# Design review of a minibinder against a CarboxypepD_reg-like domain

The target is a CarboxypepD_reg-like domain-containing protein from Bacteroidota. Its site consists mostly of loops, which offer both hydrophobic side chains and exposed backbone.

Target sequence: MRKIANVILLFTCLLFSYCSPTEAYHGYVYDGLTREPLTKVLVKERLPANAKFTYTDAKGYFRIENKKQSFTDLIFSLDKYRIDTLPSIWSQHGEKLKYTFLNHTPDTVFLMLKDSL

Starting binder: QYASLFKRMLEENKKTGSEESRKKQEKLLIENLKEFQAKSIDDLSNEEILAIYFRFRMNGLKYPKEINKEMFRLYKEYRQ

The 80-residue binder begins with helix 3 against target Phe71 and Ile89, and helix 4 along the target loop from Trp90 to Leu97. All structures and binding outcomes here are computed predictions, not measurements. Each variant is compared with its parent, the best design so far.

1. R55W/N68F replaces binder Arg55, which rests on target Phe71, and Asn68, which meets target Gly94. For this variant, binding probably deteriorates sharply. The model cannot place it reliably, so contacts offer no explanation.

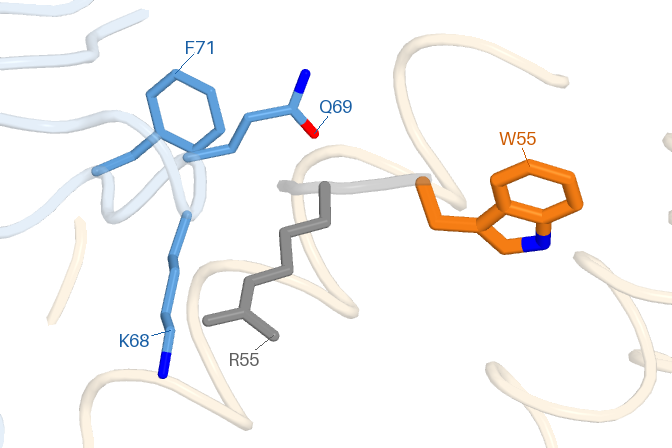
R55W laid onto the parent's pose, with the old side chain gray, the new one orange, and target Lys68, Gln69 and Phe71 blue. The close-ups each come from a single predicted structure, whose polar contacts are dashed; only those that persist from model to model count as bonds in the text.

2. R57K changes an arginine that hydrogen-bonds to the backbone of target Gly94 and Glu95 and lies against Leu97. Predicted binding with R57K worsens, and no dependable pose emerges. Lysine keeps the charge, so arginine's reach and forked hydrogen-bonding group probably matter.

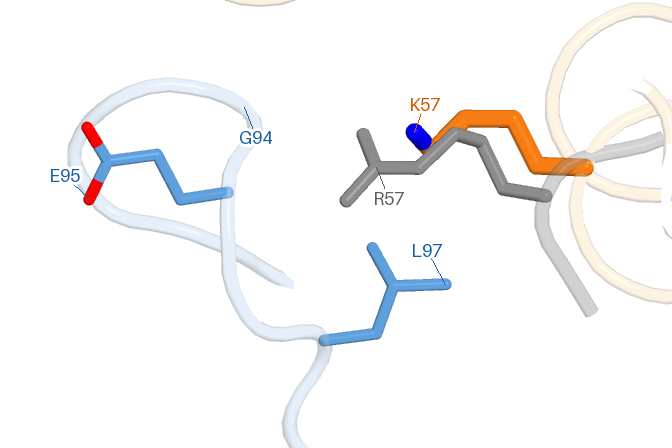
R57K beside target Gly94, Glu95 and Leu97.

3. F54M/N68V/K76A alters binder Phe54, on target Phe71 and Ile89; Asn68, on target Gly94; and Lys76, which touches target Trp90 and bonds to the Gln92 backbone. Expected binding goes far down. With no trustworthy pose, the loss cannot be assigned to one mutation.

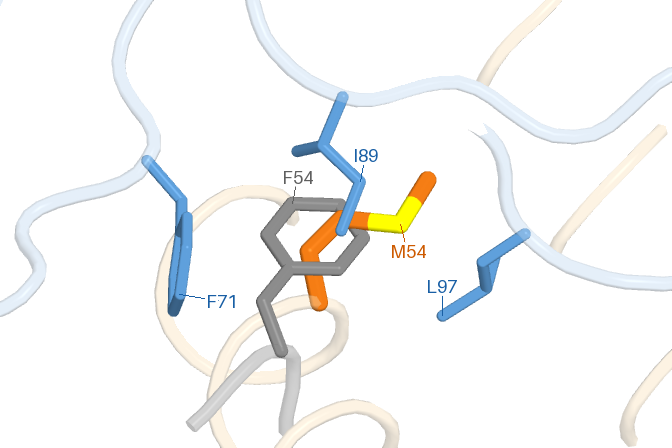
F54M beside target Phe71, Ile89 and Leu97.

4. R57K/R79Q pairs the earlier lysine swap with replacement of binder Arg79, which forms a salt bridge with target Asp73, lies against Pro87 and Trp90, and sits near the like-charged Arg46. Binding probably deteriorates severely. The pose is uncertain, but the drop exceeds that of R57K alone, suggesting that Arg79 contributes.

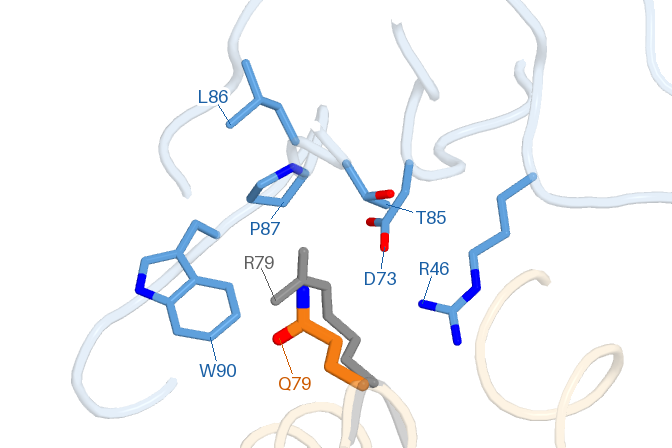
R79Q laid onto the parent's pose, near target Arg46, Asp73, Pro87 and Trp90.

5. Y53L/F54Y changes binder Tyr53, which grazes target Gly94, and Phe54, on target Phe71 and Ile89. Modelled binding worsens greatly, with no reliable placement. A hydroxyl may suit that hydrophobic patch poorly, though Y53L could also be responsible.

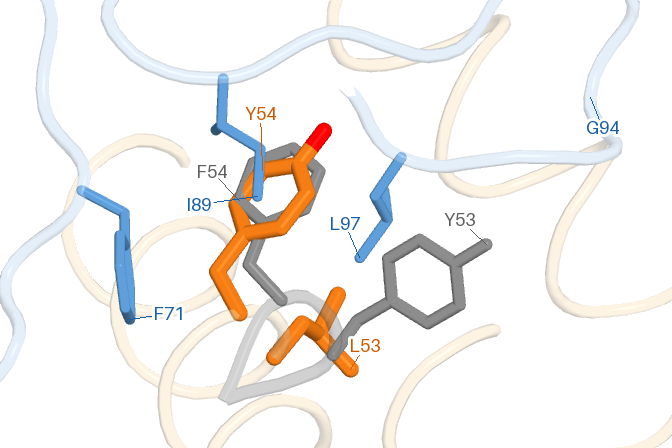
Y53L/F54Y beside target Phe71, Ile89, Gly94 and Leu97.

6. A51N/N68D replaces binder Ala51, which has no lasting target contact, and Asn68, on target Gly94. Predicted binding goes up greatly, and this variant becomes the parent. Asn51 hydrogen-bonds to the backbone of target Phe71, while Asp68 keeps the old contact. An amide reaching unused backbone is a plausible cause, but neither mutation is tested alone.

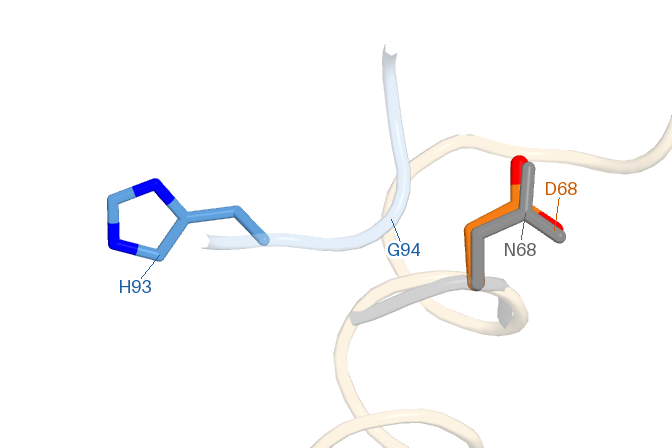
N68D beside target His93 and Gly94.

7. R55Q/K65H/Y78T changes binder Arg55, which now bonds to the backbone of target Lys68 and Gln69 while touching Phe71. Binder Lys65 and Tyr78 only brush target Glu95 and Arg46, respectively. For this variant, binding probably deteriorates. Gln55 stays on target Phe71 without the backbone bonds, and binder Arg57 loses its bond to target Glu95. These losses may outweigh gains such as His65 settling against that same glutamate.

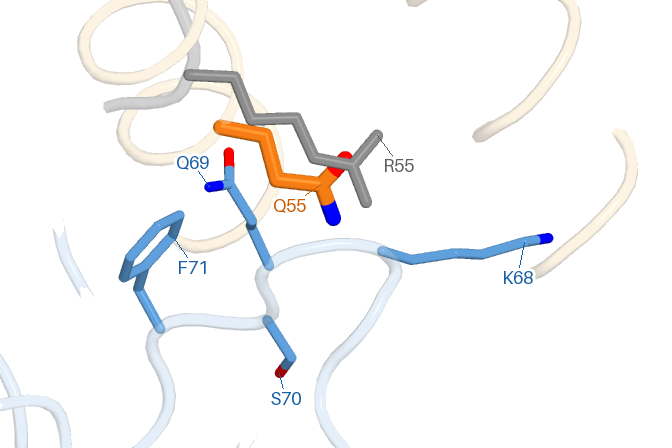
R55Q beside target Lys68, Gln69, Ser70 and Phe71.

8. E47Y/R55S/F72H replaces binder Glu47, on target Leu47; the backbone-bonding Arg55; and Phe72, nestled among target Trp90, Ser91, Gly94 and Leu97. Computed binding worsens sharply, and the pose is unresolved. Weakening contacts on both helices at once may be the cause.

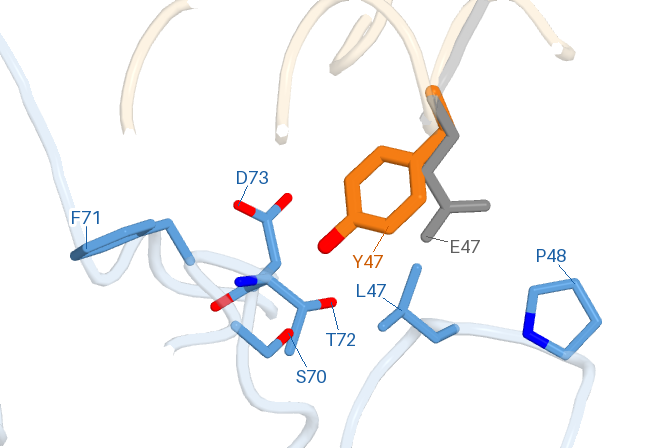
E47Y laid onto the parent's pose, near target Leu47, Pro48 and Phe71.

9. M58I changes a methionine lying against target Gln69 and Phe71. Predicted binding goes up, and the mutation is carried forward. Ile58 contacts target Pro21, Phe71 and Tyr99, although binder Tyr75 leaves target Trp90. The compact, branched side chain probably fits this cluster of rings better than flexible methionine.

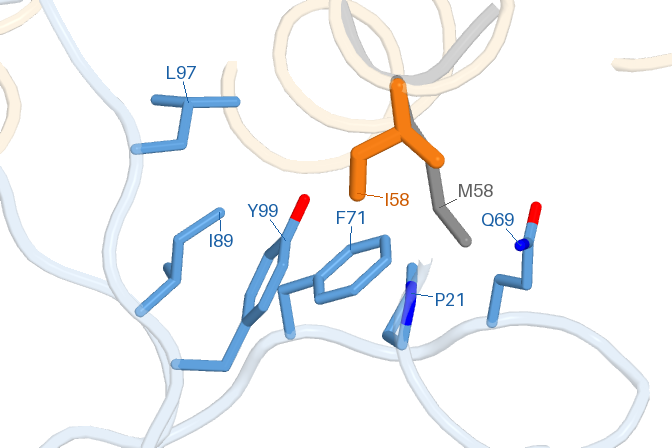
M58I among target Pro21, Gln69, Phe71 and Tyr99.

10. F54L/D68E/R79G alters binder Phe54, on target Phe71 and Ile89; Asp68, on target Gly94; and Arg79, which engages target Arg46, Asp73 and Pro87. Binding probably deteriorates greatly. Leu54 keeps only target Ile89, Glu68 scarcely reaches the target, and Gly79 makes no lasting contact. The lost aromatic packing and salt bridge are both likely costs.

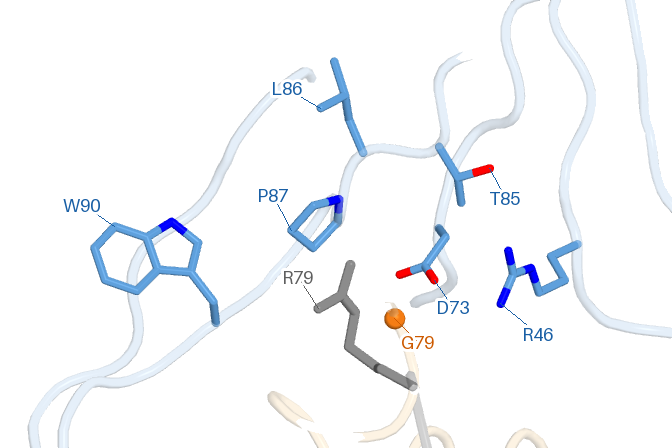
R79G beside target Arg46, Asp73, Pro87 and Trp90.

11. I41V/N59K changes binder Ile41, in a loop off the interface, and Asn59, which skims target Gln69. Predicted binding roughly holds, and the parent is retained. Val41 stays out of contact and Lys59 stays marginal, while binder Tyr75 regains target Trp90. Both mutations seem too peripheral to matter much.

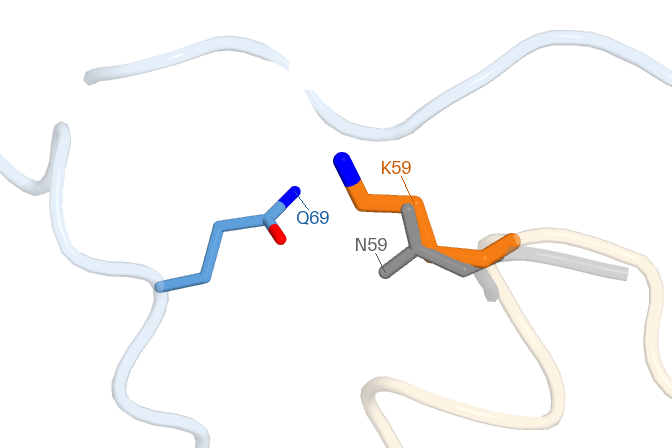
N59K beside target Gln69.

12. F72S/K76R replaces binder Phe72, among target Trp90, Ser91, Gly94 and Leu97, and Lys76, which engages target Trp90 and Gln92. Expected binding goes far down. Ser72 touches target His93 and bonds to the Gly94 backbone, while Arg76 keeps the bond to target Gln92 but leaves Trp90. A new hydrogen bond apparently cannot replace the lost hydrophobic packing.

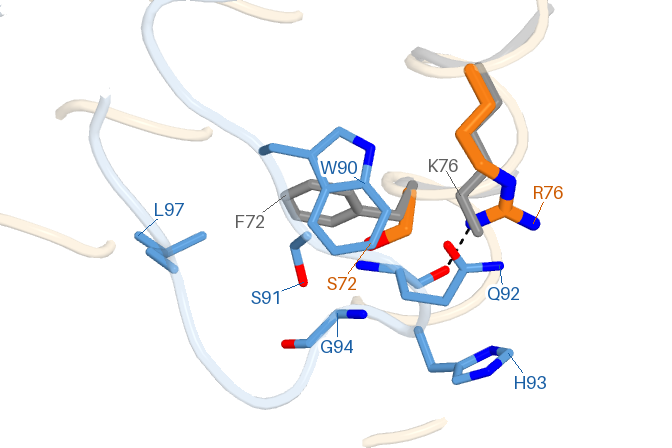
F72S/K76R beside target Trp90, Gln92, His93, Gly94 and Leu97.

13. E47G/F54Y changes binder Glu47, now on target Leu47 and Pro48, and Phe54, on target Phe71 and Ile89. For this variant, binding probably deteriorates steeply. Gly47 loses contact, while Tyr54 keeps its partners and adds target Leu97. Binder Phe72 loses target Gly94 and Leu97, and Lys76 its bond to target Gln92. The hydroxyl may disturb neighbouring packing, and glycine may loosen helix 3.

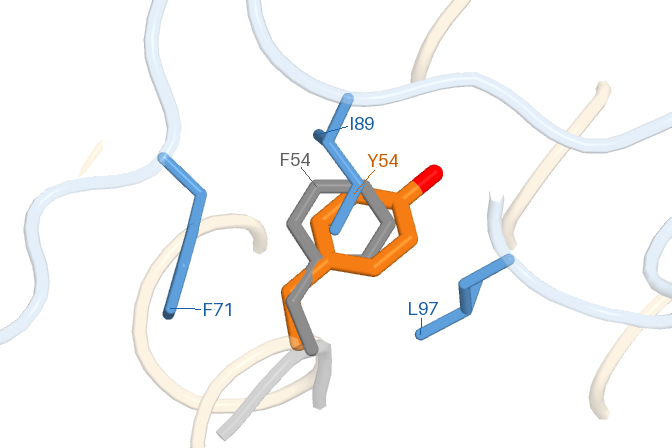
F54Y beside target Phe71, Ile89 and Leu97.

14. F36Y/S45T/E47D changes binder Phe36 and Ser45, neither in steady target contact, and shortens Glu47, on target Leu47 and Pro48. Modelled binding improves, and all three mutations enter the parent. Tyr36 and Thr45 remain off the interface, and Asp47 keeps only target Pro48. Binder Lys69 gains packing and a backbone-to-backbone bond with target His93, and Arg79 no longer sits close to the charge of target Arg46. A subtle repositioning may explain the gain, but no single mutation can be credited.

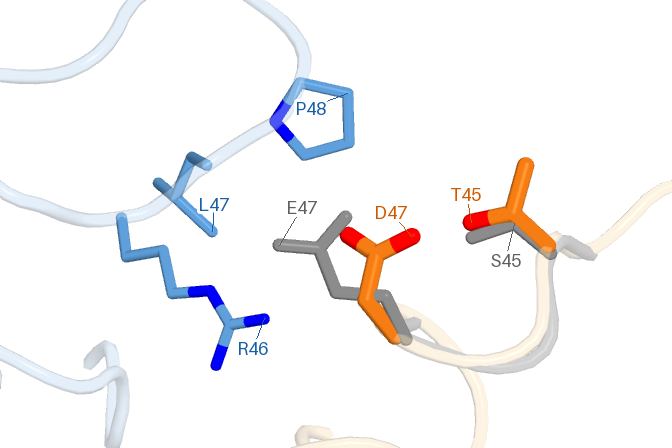
S45T/E47D with target Arg46, Leu47 and Pro48.

15. I58W/K76F replaces binder Ile58, among target Pro21, Phe71 and Tyr99, and Lys76, on target Trp90 and Gln92. Predicted binding goes down sharply. Both aromatics keep the packing partners, but Phe76 cannot bond to target Gln92, and binder Lys69 loses its bond to target His93. Extra bulk may unseat the binder while costing it hydrogen bonds.

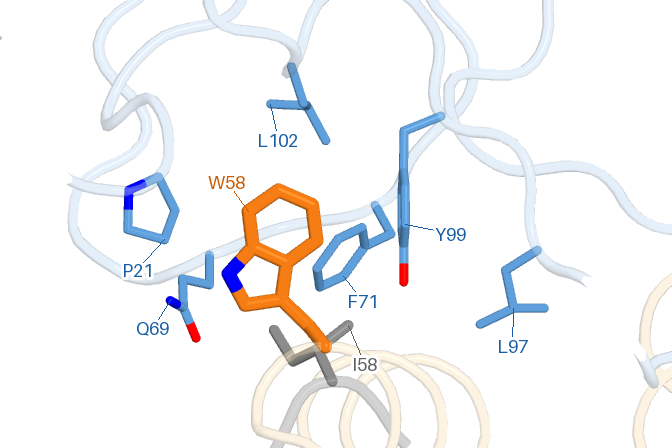
I58W among target Pro21, Phe71 and Tyr99.

16. A3R/N51R/N59E alters binder Ala3, off the interface; Asn51, bonded to the backbone of target Gln69 and Phe71; and Asn59, which grazes target Gln69. Binding probably deteriorates greatly. Arg51 merely leans on target Ser70, and the other two make no steady contact. Losing the asparagine's backbone bonds is a likely contributor.

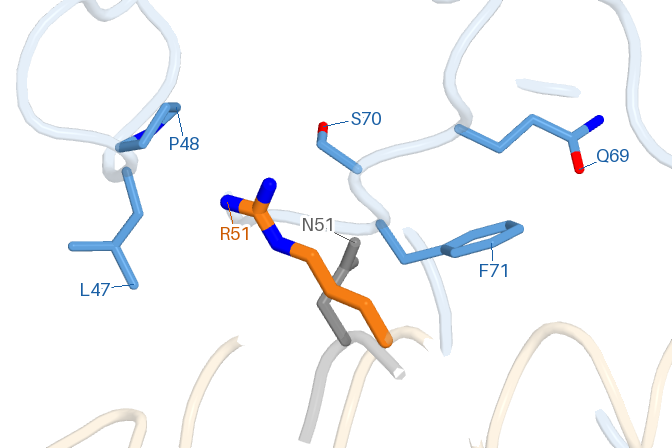
N51R beside target Gln69, Ser70 and Phe71.

17. E35D/I58N/R79M changes binder Glu35, which brushes target Lys68; Ile58, in its hydrophobic cluster; and Arg79, paired with target Asp73. Computed binding worsens severely. Asp35 gains a salt bridge to target Lys68 and Asn58 bonds to target Gln69 and Tyr99, but Met79 hardly touches the target. The new polar contacts probably cannot repay the lost arginine interactions and the burial of an amide.

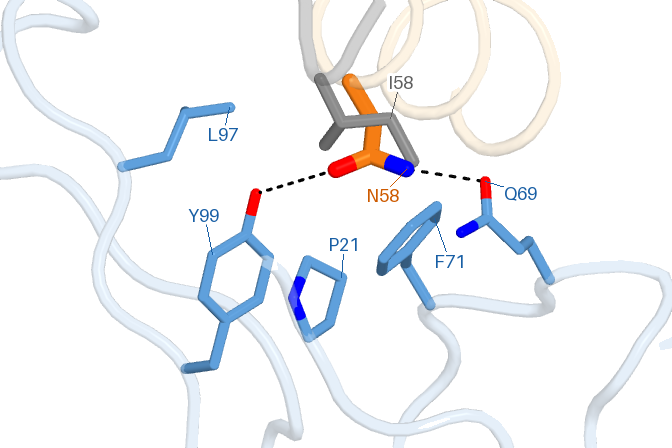
I58N among target Pro21, Gln69, Phe71 and Tyr99.

The best design is variant 14, which carries F36Y/S45T/E47D/A51N/M58I/N68D and is predicted to bind far better than the start.

Final binder: QYASLFKRMLEENKKTGSEESRKKQEKLLIENLKEYQAKSIDDLTNDEILNIYFRFRINGLKYPKEIDKEMFRLYKEYRQ

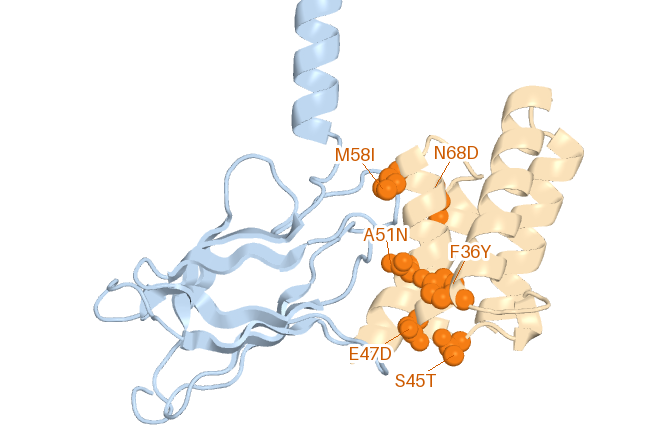
The final complex, with the target pale blue, the binder pale orange and side chains that differ from the start as orange spheres.

The predictions favor a closely fitted hydrophobic core: binder Phe54 on target Phe71 and Ile89, Ile58 among target Pro21, Phe71 and Tyr99, and Phe72 against target Trp90 and Leu97. Around it, they favor side chains that hydrogen-bond to loop backbone. Binder Asn51 and Arg55 serve the target stretch from Lys68 to Phe71, while binder Arg57, Tyr75 and Lys76 serve the target stretch from Ile89 to Glu95. Binder Arg79 adds a salt bridge to target Asp73, and short aspartates at binder positions 47 and 68 accompany predicted gains.

The predictions argue against smaller or more polar replacements for the two phenylalanines, bulky or polar residues at binder position 58, and removal of the backbone bonds or the Arg79 salt bridge. Only R57K and M58I are tested alone, so the other preferences are inferred from combined mutations and modelled contacts.